A binder for this site on a SnoaL-like domain-containing protein from a Verrucomicrobiota bacterium faces a mixed surface. Helices, strands and loops place hydrocarbon side chains beside acidic and basic ones, so covering the nonpolar groups risks depriving their charged neighbors of water. All binding effects described here, like the structures behind them, are predicted by computation rather than measured.

The target sequence: MNEDAALSMLLRNLKHDQVYAKRISLDCVTFDTEEKTNAYFQFALRENHTAKCGGDPDTSPIVDRYRVYRASGKIEWLNAVEDNWQPYNRSRIK

The starting nanobody: QVQLVETGGGLVQAGGSLRLSCAASGRTSDIKTMAWFRQAPGTEREFVALIVGFGKTHYADSVKGRFVISRDNDKNMAYLQMNSLKSEDTAIYYCGAELRYVLGPLKGDDGRVYWGQGTQVTVSS

Folding the sequences together gives this model.
Amino acid sequence: MNEDAALSMLLRNLKHDQVYAKRISLDCVTFDTEEKTNAYFQFALRENHTAKCGGDPDTSPIVDRYRVYRASGKIEWLNAVEDNWQPYNRSRIK
Amino acid sequence: QVQLVETGGGLVQAGGSLRLSCAASGRTSDIKTMAWFRQAPGTEREFVALIVGFGKTHYADSVKGRFVISRDNDKNMAYLQMNSLKSEDTAIYYCGAELRYVLGPLKGDDGRVYWGQGTQVTVSS
């Protein structure tokens, strides 16, 4: 799958599972593509600080990082505390 | 290094329709989101609509149900179909390109957005 399809699939899972419903609206985020490999795309989810979304307009903090695998569609999440990539699991991501 | 050129502006009667086009050139593979803004005399630039590469859209409340944004990724084009036009829609319309996936409104003064030179839309009563 291409980059756009990978992000579309990631976004559908995050919306369906309501991963950020208690933290930030998905209309108030951006996704930066940090890495493209033959195996996966790596995305950084960042807060998008605008007048509507709030926050310091000069900052865009990272919320989470994800990998979407091109062939399988598998999603991994970076556990920043453990510094390792884990299978996407809604109950693990607060 | 992205360049944007808007076309399709003009004079139209209230209740009429116009279709704006935006052609992107340069490093077009880096464009993740295309958008339309507008600016009337004496006002700040106002967000109108955006579309990300996979087709998700977001609209300003003032244009919902009347305007439709679309894009053709193969041609590096974005379009704004404007229906049921009102005198308050009179403005210079600017195409914007963003290198991030943005799912909600963009700021009109965001220095990370590439802008075209604009096309005038005038709605007469």

Numbering runs sequentially along each chain, without an antibody scheme. Substitutions are always in the binder, and each trial is compared with the reference, the best design so far.

## Trial 1: Three CDR3 positions

With p.Tyr101Phe, p.Leu103Ile and p.Gly104Val, predicted affinity falls sharply. In the reference, Tyr101 hydrogen-bonds to target Glu3 and Asp4, Leu103 rests against target Leu11, Leu26 and Phe31, and Gly104 forms a backbone hydrogen bond with target Asp27. The variant has no reliable modelled placement. Losing the tyrosine hydroxyl and adding branches near the backbone could each contribute.

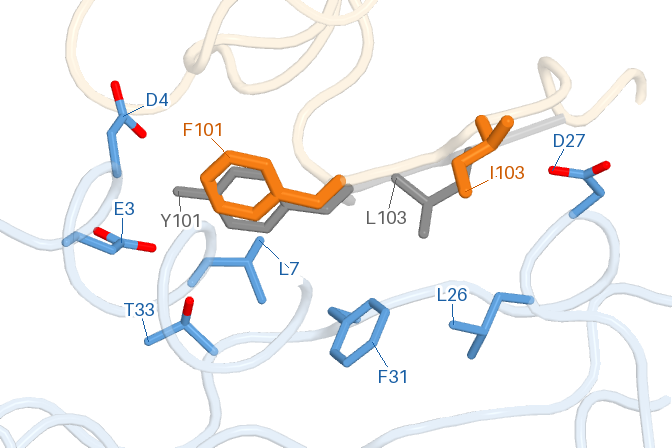
Positions of p.Tyr101Phe and p.Leu103Ile near target Glu3, Asp4 and Phe31, with old side chains gray, new ones orange and target residues blue. The close-ups each come from a single predicted structure, whose polar contacts are dashed; some don't hold up in repeat predictions, and the text doesn't count them.

## Trial 2: An amide and an indole

The pair p.Arg100Gln and p.Val102Trp is strongly disfavored by the calculation. Arg100 originally lies against target Thr30 and Asp32, while Val102 grazes target Val29, Thr30 and Asn48. Tryptophan may be too large here, but without a dependable pose that remains conjecture.

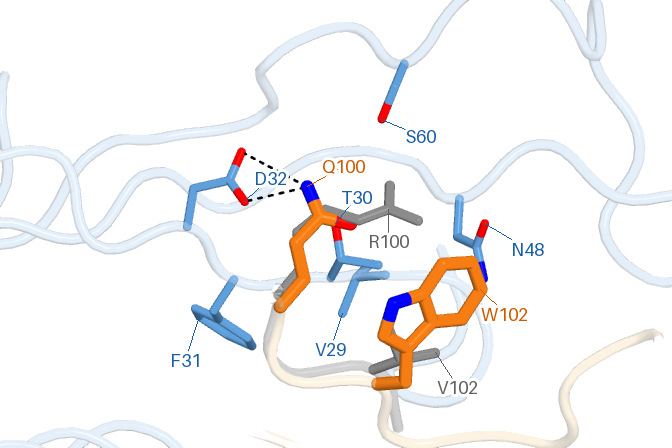
Close-up of p.Arg100Gln and p.Val102Trp with target Thr30, Asp32 and Asn48.

## Trial 3: Arginine and valine

Combining p.Tyr101Arg with p.Leu103Val gives a much poorer predicted binder. Its position on the target is uncertain. Arginine might complement the target's acids, but it lacks the ring that Tyr101 sets against target Leu7 and Phe31, and valine shortens the reach of Leu103.

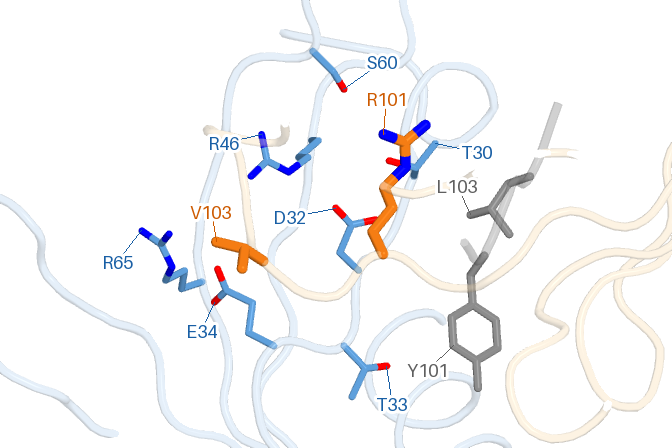
Overlay of p.Tyr101Arg and p.Leu103Val on the reference pose, with target Thr30, Asp32 and Thr33.

## Trial 4: Polar groups in two loops

The variant carrying p.Phe54Tyr, p.Val102Arg and p.Gly104Ser underperforms severely in silico. Phe54 of CDR2 normally covers target Asp4, Leu7, Ser8 and Leu11 on a helix. All three replacements add polar groups that would be costly to bury without partners, though no credible complex emerges to test this explanation.

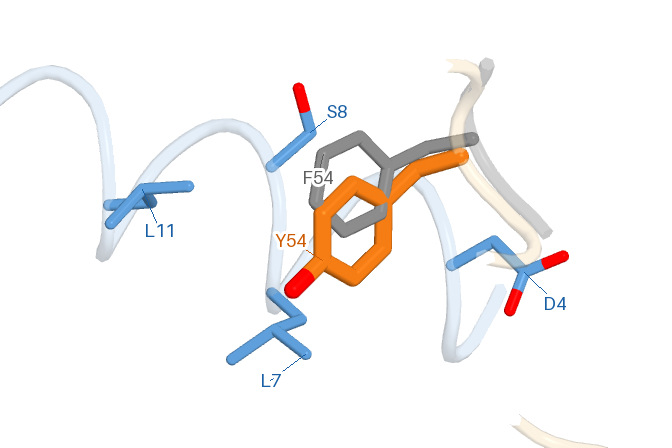
Overlay of p.Phe54Tyr on the reference pose, beside target Asp4, Leu7, Ser8 and Leu11.

## Trial 5: Two aromatic positions

Together, p.Phe54Ile and p.Tyr101Thr are predicted to diminish binding greatly. Both original rings touch target Leu7, and their smaller replacements probably cannot cover the same stretch of helix. The variant's binding geometry is unresolved.

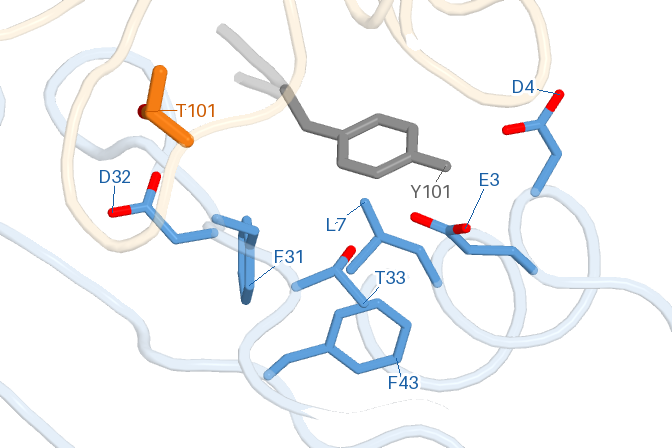
Overlay of p.Tyr101Thr on the reference pose, near target Glu3, Asp4, Leu7 and Phe31.

## Trial 6: Moving a glycine

Predicted affinity rises with p.Gly53Ser and p.Leu99Gly, and this design becomes the reference. Gly53 only brushes target Asp4, whereas Ser53 hydrogen-bonds to it, a natural pairing of hydroxyl and carboxylate. Position 99 has no persistent target contact in either form. Val102 settles against target Thr30, while Phe54 loses target Asp4 and Leu103 loses target Leu26. The new bond is a plausible, though not isolated, source of the gain.

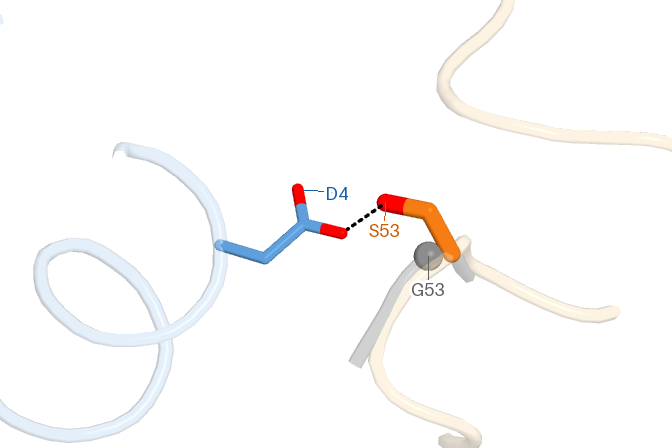
Close-up of p.Gly53Ser with target Asp4.

## Trial 7: Rearranging CDR3 charges

The set p.Glu98Val, p.Arg100Glu and p.Lys107Arg is favored by the calculation and is carried forward. Glu100 gains a hydrogen bond to target Thr30, despite sitting by the similarly charged target Asp32. Arg107 keeps the contact with target Thr50 and lies against target Pro57, whose backbone the lysine had hydrogen-bonded. Position 98 stays off the target. Elsewhere, Arg112 gains a hydrogen bond to target Asn48 and Lys56 loses a salt bridge to target Asp27. The new interactions apparently outweigh the costs.

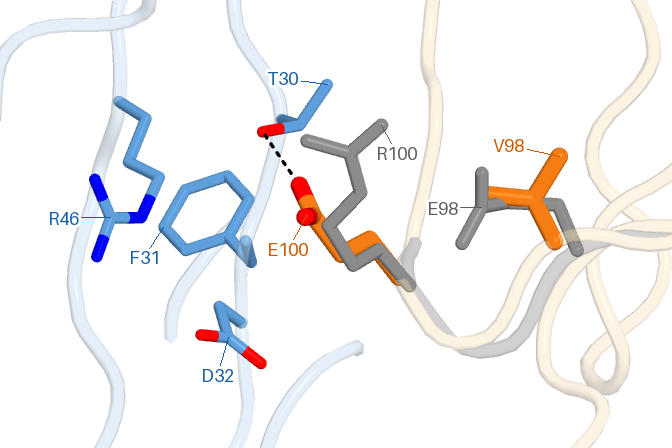
Close-up of p.Arg100Glu and p.Glu98Val with target Thr30, Asp32 and Arg46.

## Trial 8: Positions 53, 54 and 112

Introducing p.Ser53Arg, p.Phe54Val and p.Arg112Met makes predicted affinity fall steeply. Arg53 forms salt bridges with target Glu3 and Asp4, but Val54 touches only Asp4, abandoning target Leu7, Ser8 and Leu11. Met112 drops the hydrogen bond to target Asn48, and Lys56, Val102 and Pro105 also lose contacts. Exposed ion pairs compete with water and may repay little of the lost packing.

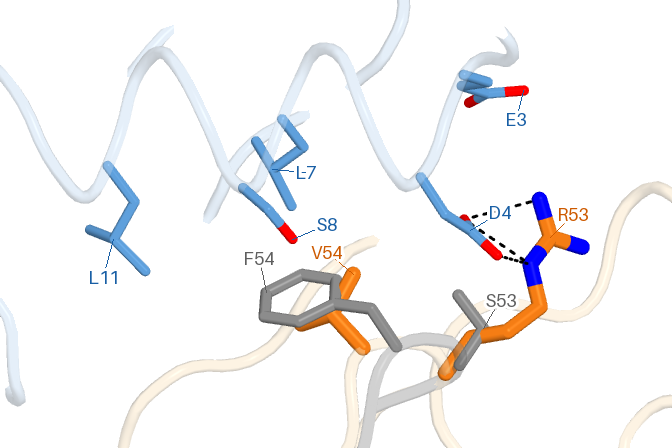
Close-up of p.Phe54Val and p.Ser53Arg with target Glu3, Asp4, Leu7 and Leu11.

## Trial 9: Two arginines

A far poorer predicted binder results from p.Arg107Trp and p.Arg112Pro. Trp107 meets target Lys52 instead of Thr50 and Pro57, and Pro112 cannot maintain the hydrogen bond to target Asn48. Glu100 and Val102 both lose interactions with target Thr30, and Lys56 leaves target Leu11, suggesting a disturbance that spreads across the interface.

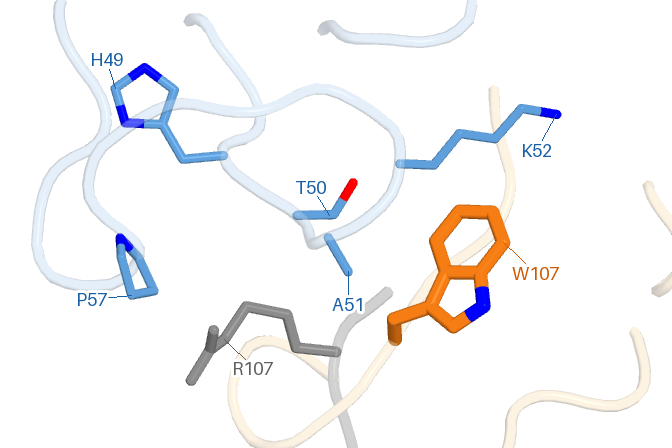
Close-up of p.Arg107Trp with target Thr50, Lys52 and Pro57.

## Trial 10: Three nonpolar replacements

The design with p.Val52Leu, p.Glu100Val and p.Gly111Pro outperforms the reference in silico and replaces it. Val100 gives up the hydrogen bond to target Thr30 but packs against both Thr30 and Asp32, with no adjacent negative charges to repel each other. Phe54 exchanges target Leu11 for Asp4, and Leu103 regains target Leu26. Charge relief may help, as may loop shaping by Leu52 and Pro111, although neither they nor their predecessors steadily touch the target.

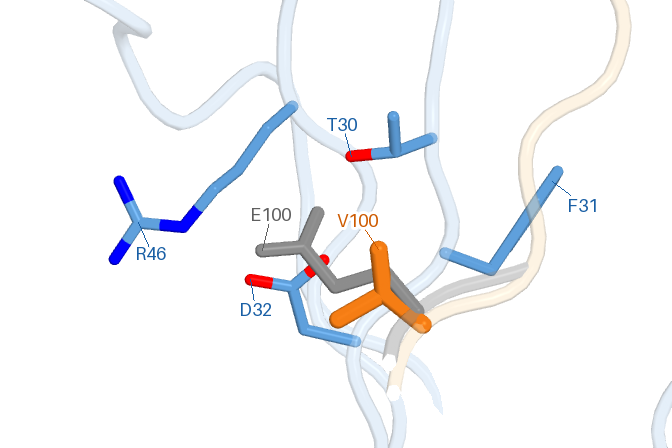
Close-up of p.Glu100Val with target Thr30, Asp32 and Arg46.

## Trial 11: Positions 99, 105 and 107

Predicted affinity is essentially unchanged by p.Gly99Leu, p.Pro105Gly and p.Arg107Ile, so the reference stays. Gly105 keeps the backbone hydrogen bond to target Asn48 but loses target Lys52, while Ile107 keeps target Thr50 but loses Pro57. Val100 slips off target Thr30, and position 99 still makes no lasting contact. The lost contacts appear dispensable, unless opposing effects cancel.

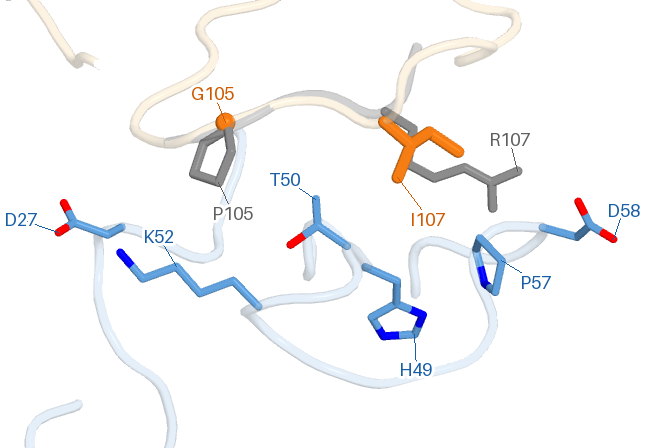
Close-up of p.Pro105Gly and p.Arg107Ile with target Thr50, Lys52 and Pro57.

## Trial 12: Moving a tyrosine

The calculation heavily disfavors p.Ser53Asn, p.Tyr101Leu and p.Pro105Tyr together. Asn53 still hydrogen-bonds to target Asp4, and Tyr105 adds packing on target Asp27. Leu101 preserves the packing and backbone bond with target Phe31 but loses target Glu3, Asp4 and Leu7. Phe54 also leaves Asp4 and Leu7, although Lys32 now reaches the latter. A weakened hold on the helix is the likeliest explanation.

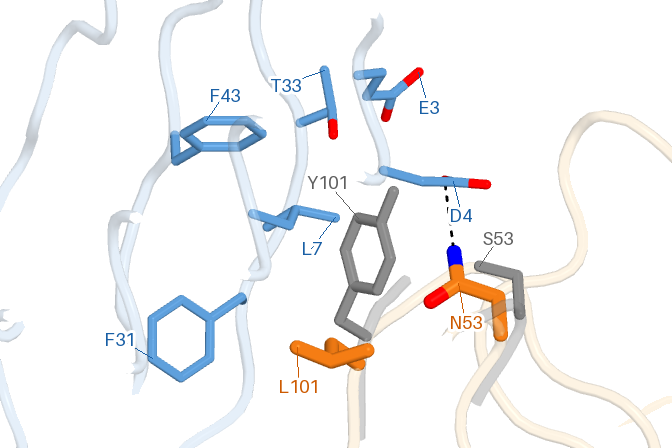
Close-up of p.Tyr101Leu and p.Ser53Asn with target Glu3, Asp4, Leu7 and Phe31.

## Trial 13: A lysine and two small residues

With p.His58Lys, p.Tyr101Ser and p.Leu103Ala, the design underperforms by a wide margin in silico. No convincing pose is found. His58 merely skims target Asp27, whereas Tyr101 and Leu103 together cover target Leu7, Leu11, Leu26, Val29 and Phe31. Serine and alanine would presumably leave much of that patch bare.

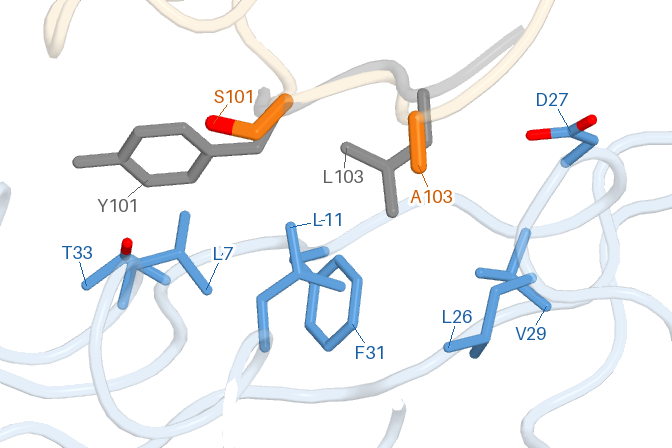
Close-up of p.Tyr101Ser and p.Leu103Ala with target Leu7, Leu11, Leu26 and Phe31.

## Trial 14: Aspartate, valine and threonine

The substitutions p.Ser53Asp, p.Pro105Val and p.Arg107Thr are predicted to diminish binding markedly. Asp53 replaces the hydrogen bond to target Asp4 with a pairing of negative charges. Val105 and Thr107 shed target Lys52 and Pro57, losses tolerated in trial 11, which points toward repulsion as the cause. Phe54 and Lys56 also lose helix contacts, and Leu103 loses its backbone bond to target Val29.

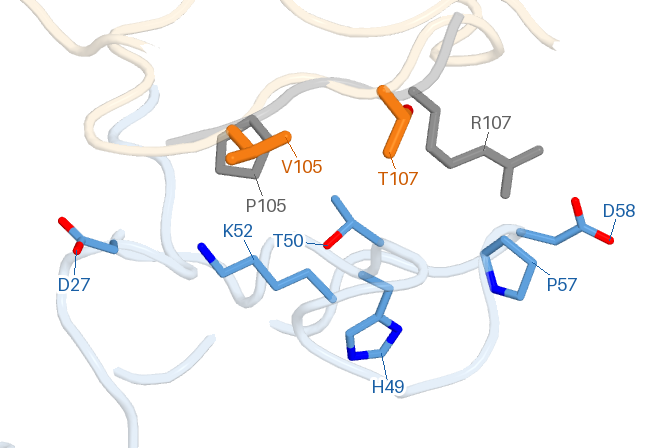
Close-up of p.Pro105Val and p.Arg107Thr with target Thr50, Lys52 and Pro57.

## Trial 15: Three consecutive residues

Predicted affinity falls a long way with p.Val102Leu, p.Leu103Val and p.Gly104Glu. Leu102 scarcely reaches target Thr30. Val103 touches target Asp27 in place of the nonpolar patch and forfeits the backbone bond to target Val29. Glu104 forms a salt bridge with target Lys52 but sits near the negative Asp27, while Pro105 loses its contacts. The loop seems to be unseated.

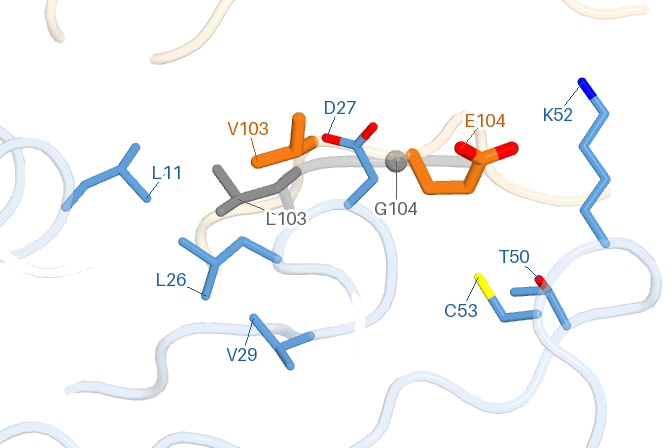
Close-up of p.Leu103Val and p.Gly104Glu with target Leu26, Asp27, Val29 and Lys52.

## Trial 16: CDR1 and CDR3

The combination of p.Lys32Ile, p.Val100Pro and p.Gly104Ala is a much poorer predicted binder. Isoleucine cannot reproduce the Lys32 salt bridge to target Glu3, although it removes a positive charge near target Lys36. Proline and alanine both restrict the backbone, possibly distorting CDR3. With no trustworthy pose, the causes cannot be separated.

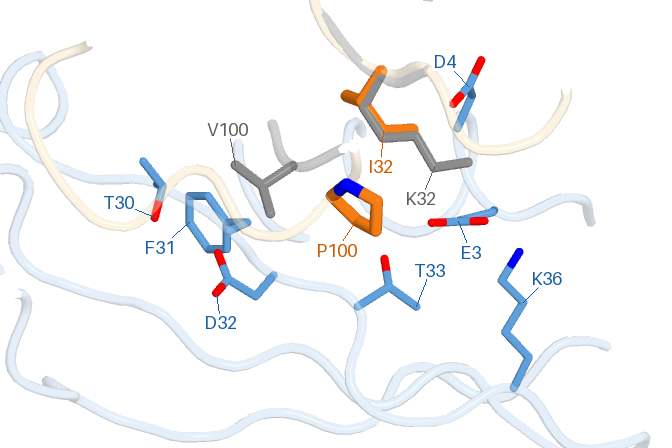
Overlay of p.Val100Pro and p.Lys32Ile on the reference pose, near target Glu3, Thr30, Asp32 and Lys36.

## Trial 17: Positions 102 and 105

The pair p.Val102Ser and p.Pro105Val underperforms in silico. Ser102 only glances off target Thr30, where valine had packed. Val105 retains the backbone bond to target Asn48 but loses target Lys52, and Arg112 no longer bonds to Asn48. Reduced nonpolar contact at 102 may account for part of the decline.

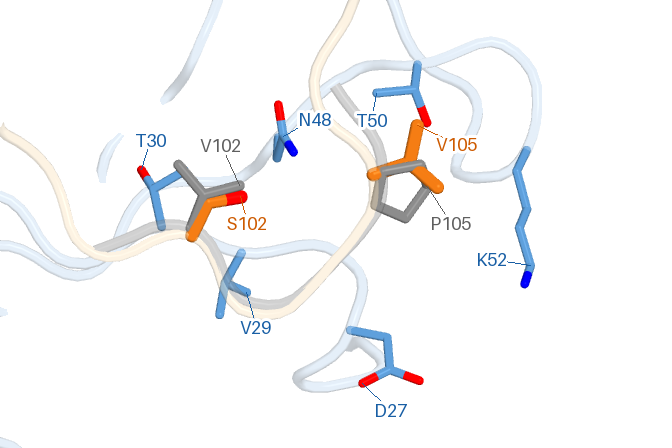
Close-up of p.Pro105Val and p.Val102Ser with target Thr30, Asn48 and Lys52.

## Trial 18: Larger side chains

Taken together, p.Ser53Met, p.Leu103Phe and p.Gly104Trp are strongly disfavored by the calculation. Methionine lacks the hydroxyl that bonds to target Asp4, and two rings must fit where leucine and glycine lie along target Leu26, Asp27 and Val29. Crowding is plausible, but the variant cannot be placed with confidence.

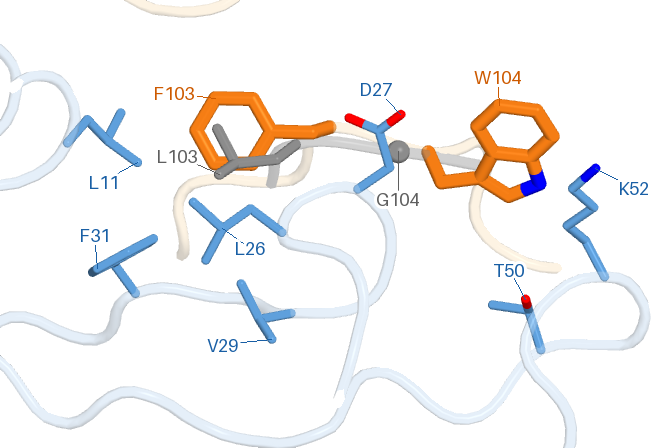
Close-up of p.Leu103Phe and p.Gly104Trp with target Leu26, Asp27, Val29 and Phe31.

## Trial 19: Glycine, arginine and isoleucine

Predicted affinity falls with p.Ser53Gly, p.Val100Arg and p.Arg107Ile. Gly53 loses the hydrogen bond to target Asp4, and Ile107 loses target Pro57. Arg100 gains a hydrogen bond to target Thr30 and a salt bridge to Asp32, but approaches the positive target Arg46. Gly104 recovers its backbone bond to target Asp27, while Leu103 and Arg112 lose hydrogen bonds and Pro105 leaves target Lys52. The new salt bridge seems insufficient compensation.

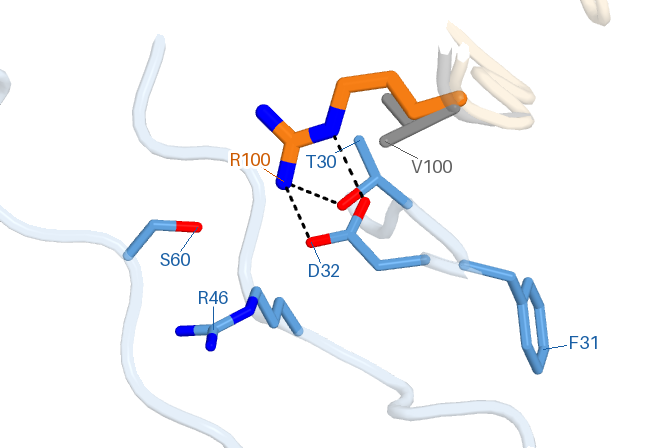
Close-up of p.Val100Arg with target Thr30, Asp32 and Arg46.

The best design is that of trial 10, a far better predicted binder than the start, with a confidently modelled interface. It carries p.Val52Leu, p.Gly53Ser, p.Glu98Val, p.Leu99Gly, p.Arg100Val, p.Lys107Arg and p.Gly111Pro.

Its sequence: QVQLVETGGGLVQAGGSLRLSCAASGRTSDIKTMAWFRQAPGTEREFVALILSFGKTHYADSVKGRFVISRDNDKNMAYLQMNSLKSEDTAIYYCGAVGVYVLGPLRGDDPRVYWGQGTQVTVSS

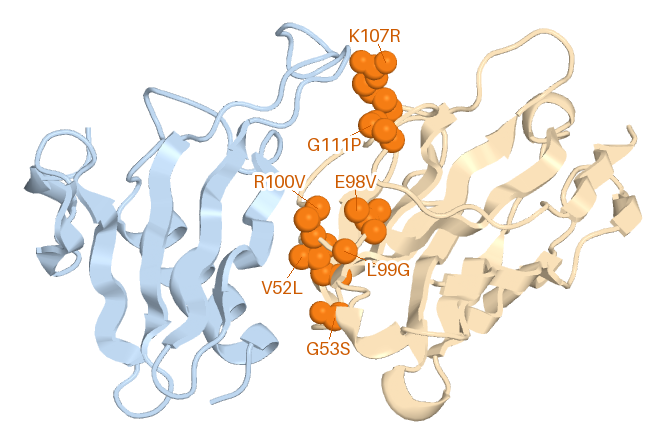
The whole final complex, with the target pale blue, the binder pale orange and side chains that differ from the start as orange spheres.

No substitution was tested alone, so the site's preferences are inferences. The predictions favor a core of Phe54 against the target helix, Tyr101 joining ring packing on target Leu7 and Phe31 to hydrogen bonds with Glu3 and Asp4, and Leu103 on target Leu11, Leu26, Val29 and Phe31. Backbone bonds from binder positions 101 and 103 secure the target strand. Every variant altering one of these three residues, or the neighboring Gly104, is a far poorer predicted binder.

Around that core, the predictions favor a small hydrogen-bond donor at binder position 53 for target Asp4, and compact nonpolar side chains at 100 and 102 over target Thr30. Lys32 pairs with target Glu3 and Arg112 bonds to target Asn48, while binder positions 105 and 107 appear more tolerant. The calculations argue against an acid facing target Asp4, against shrinking or crowding the core, and against trading its packing for new salt bridges.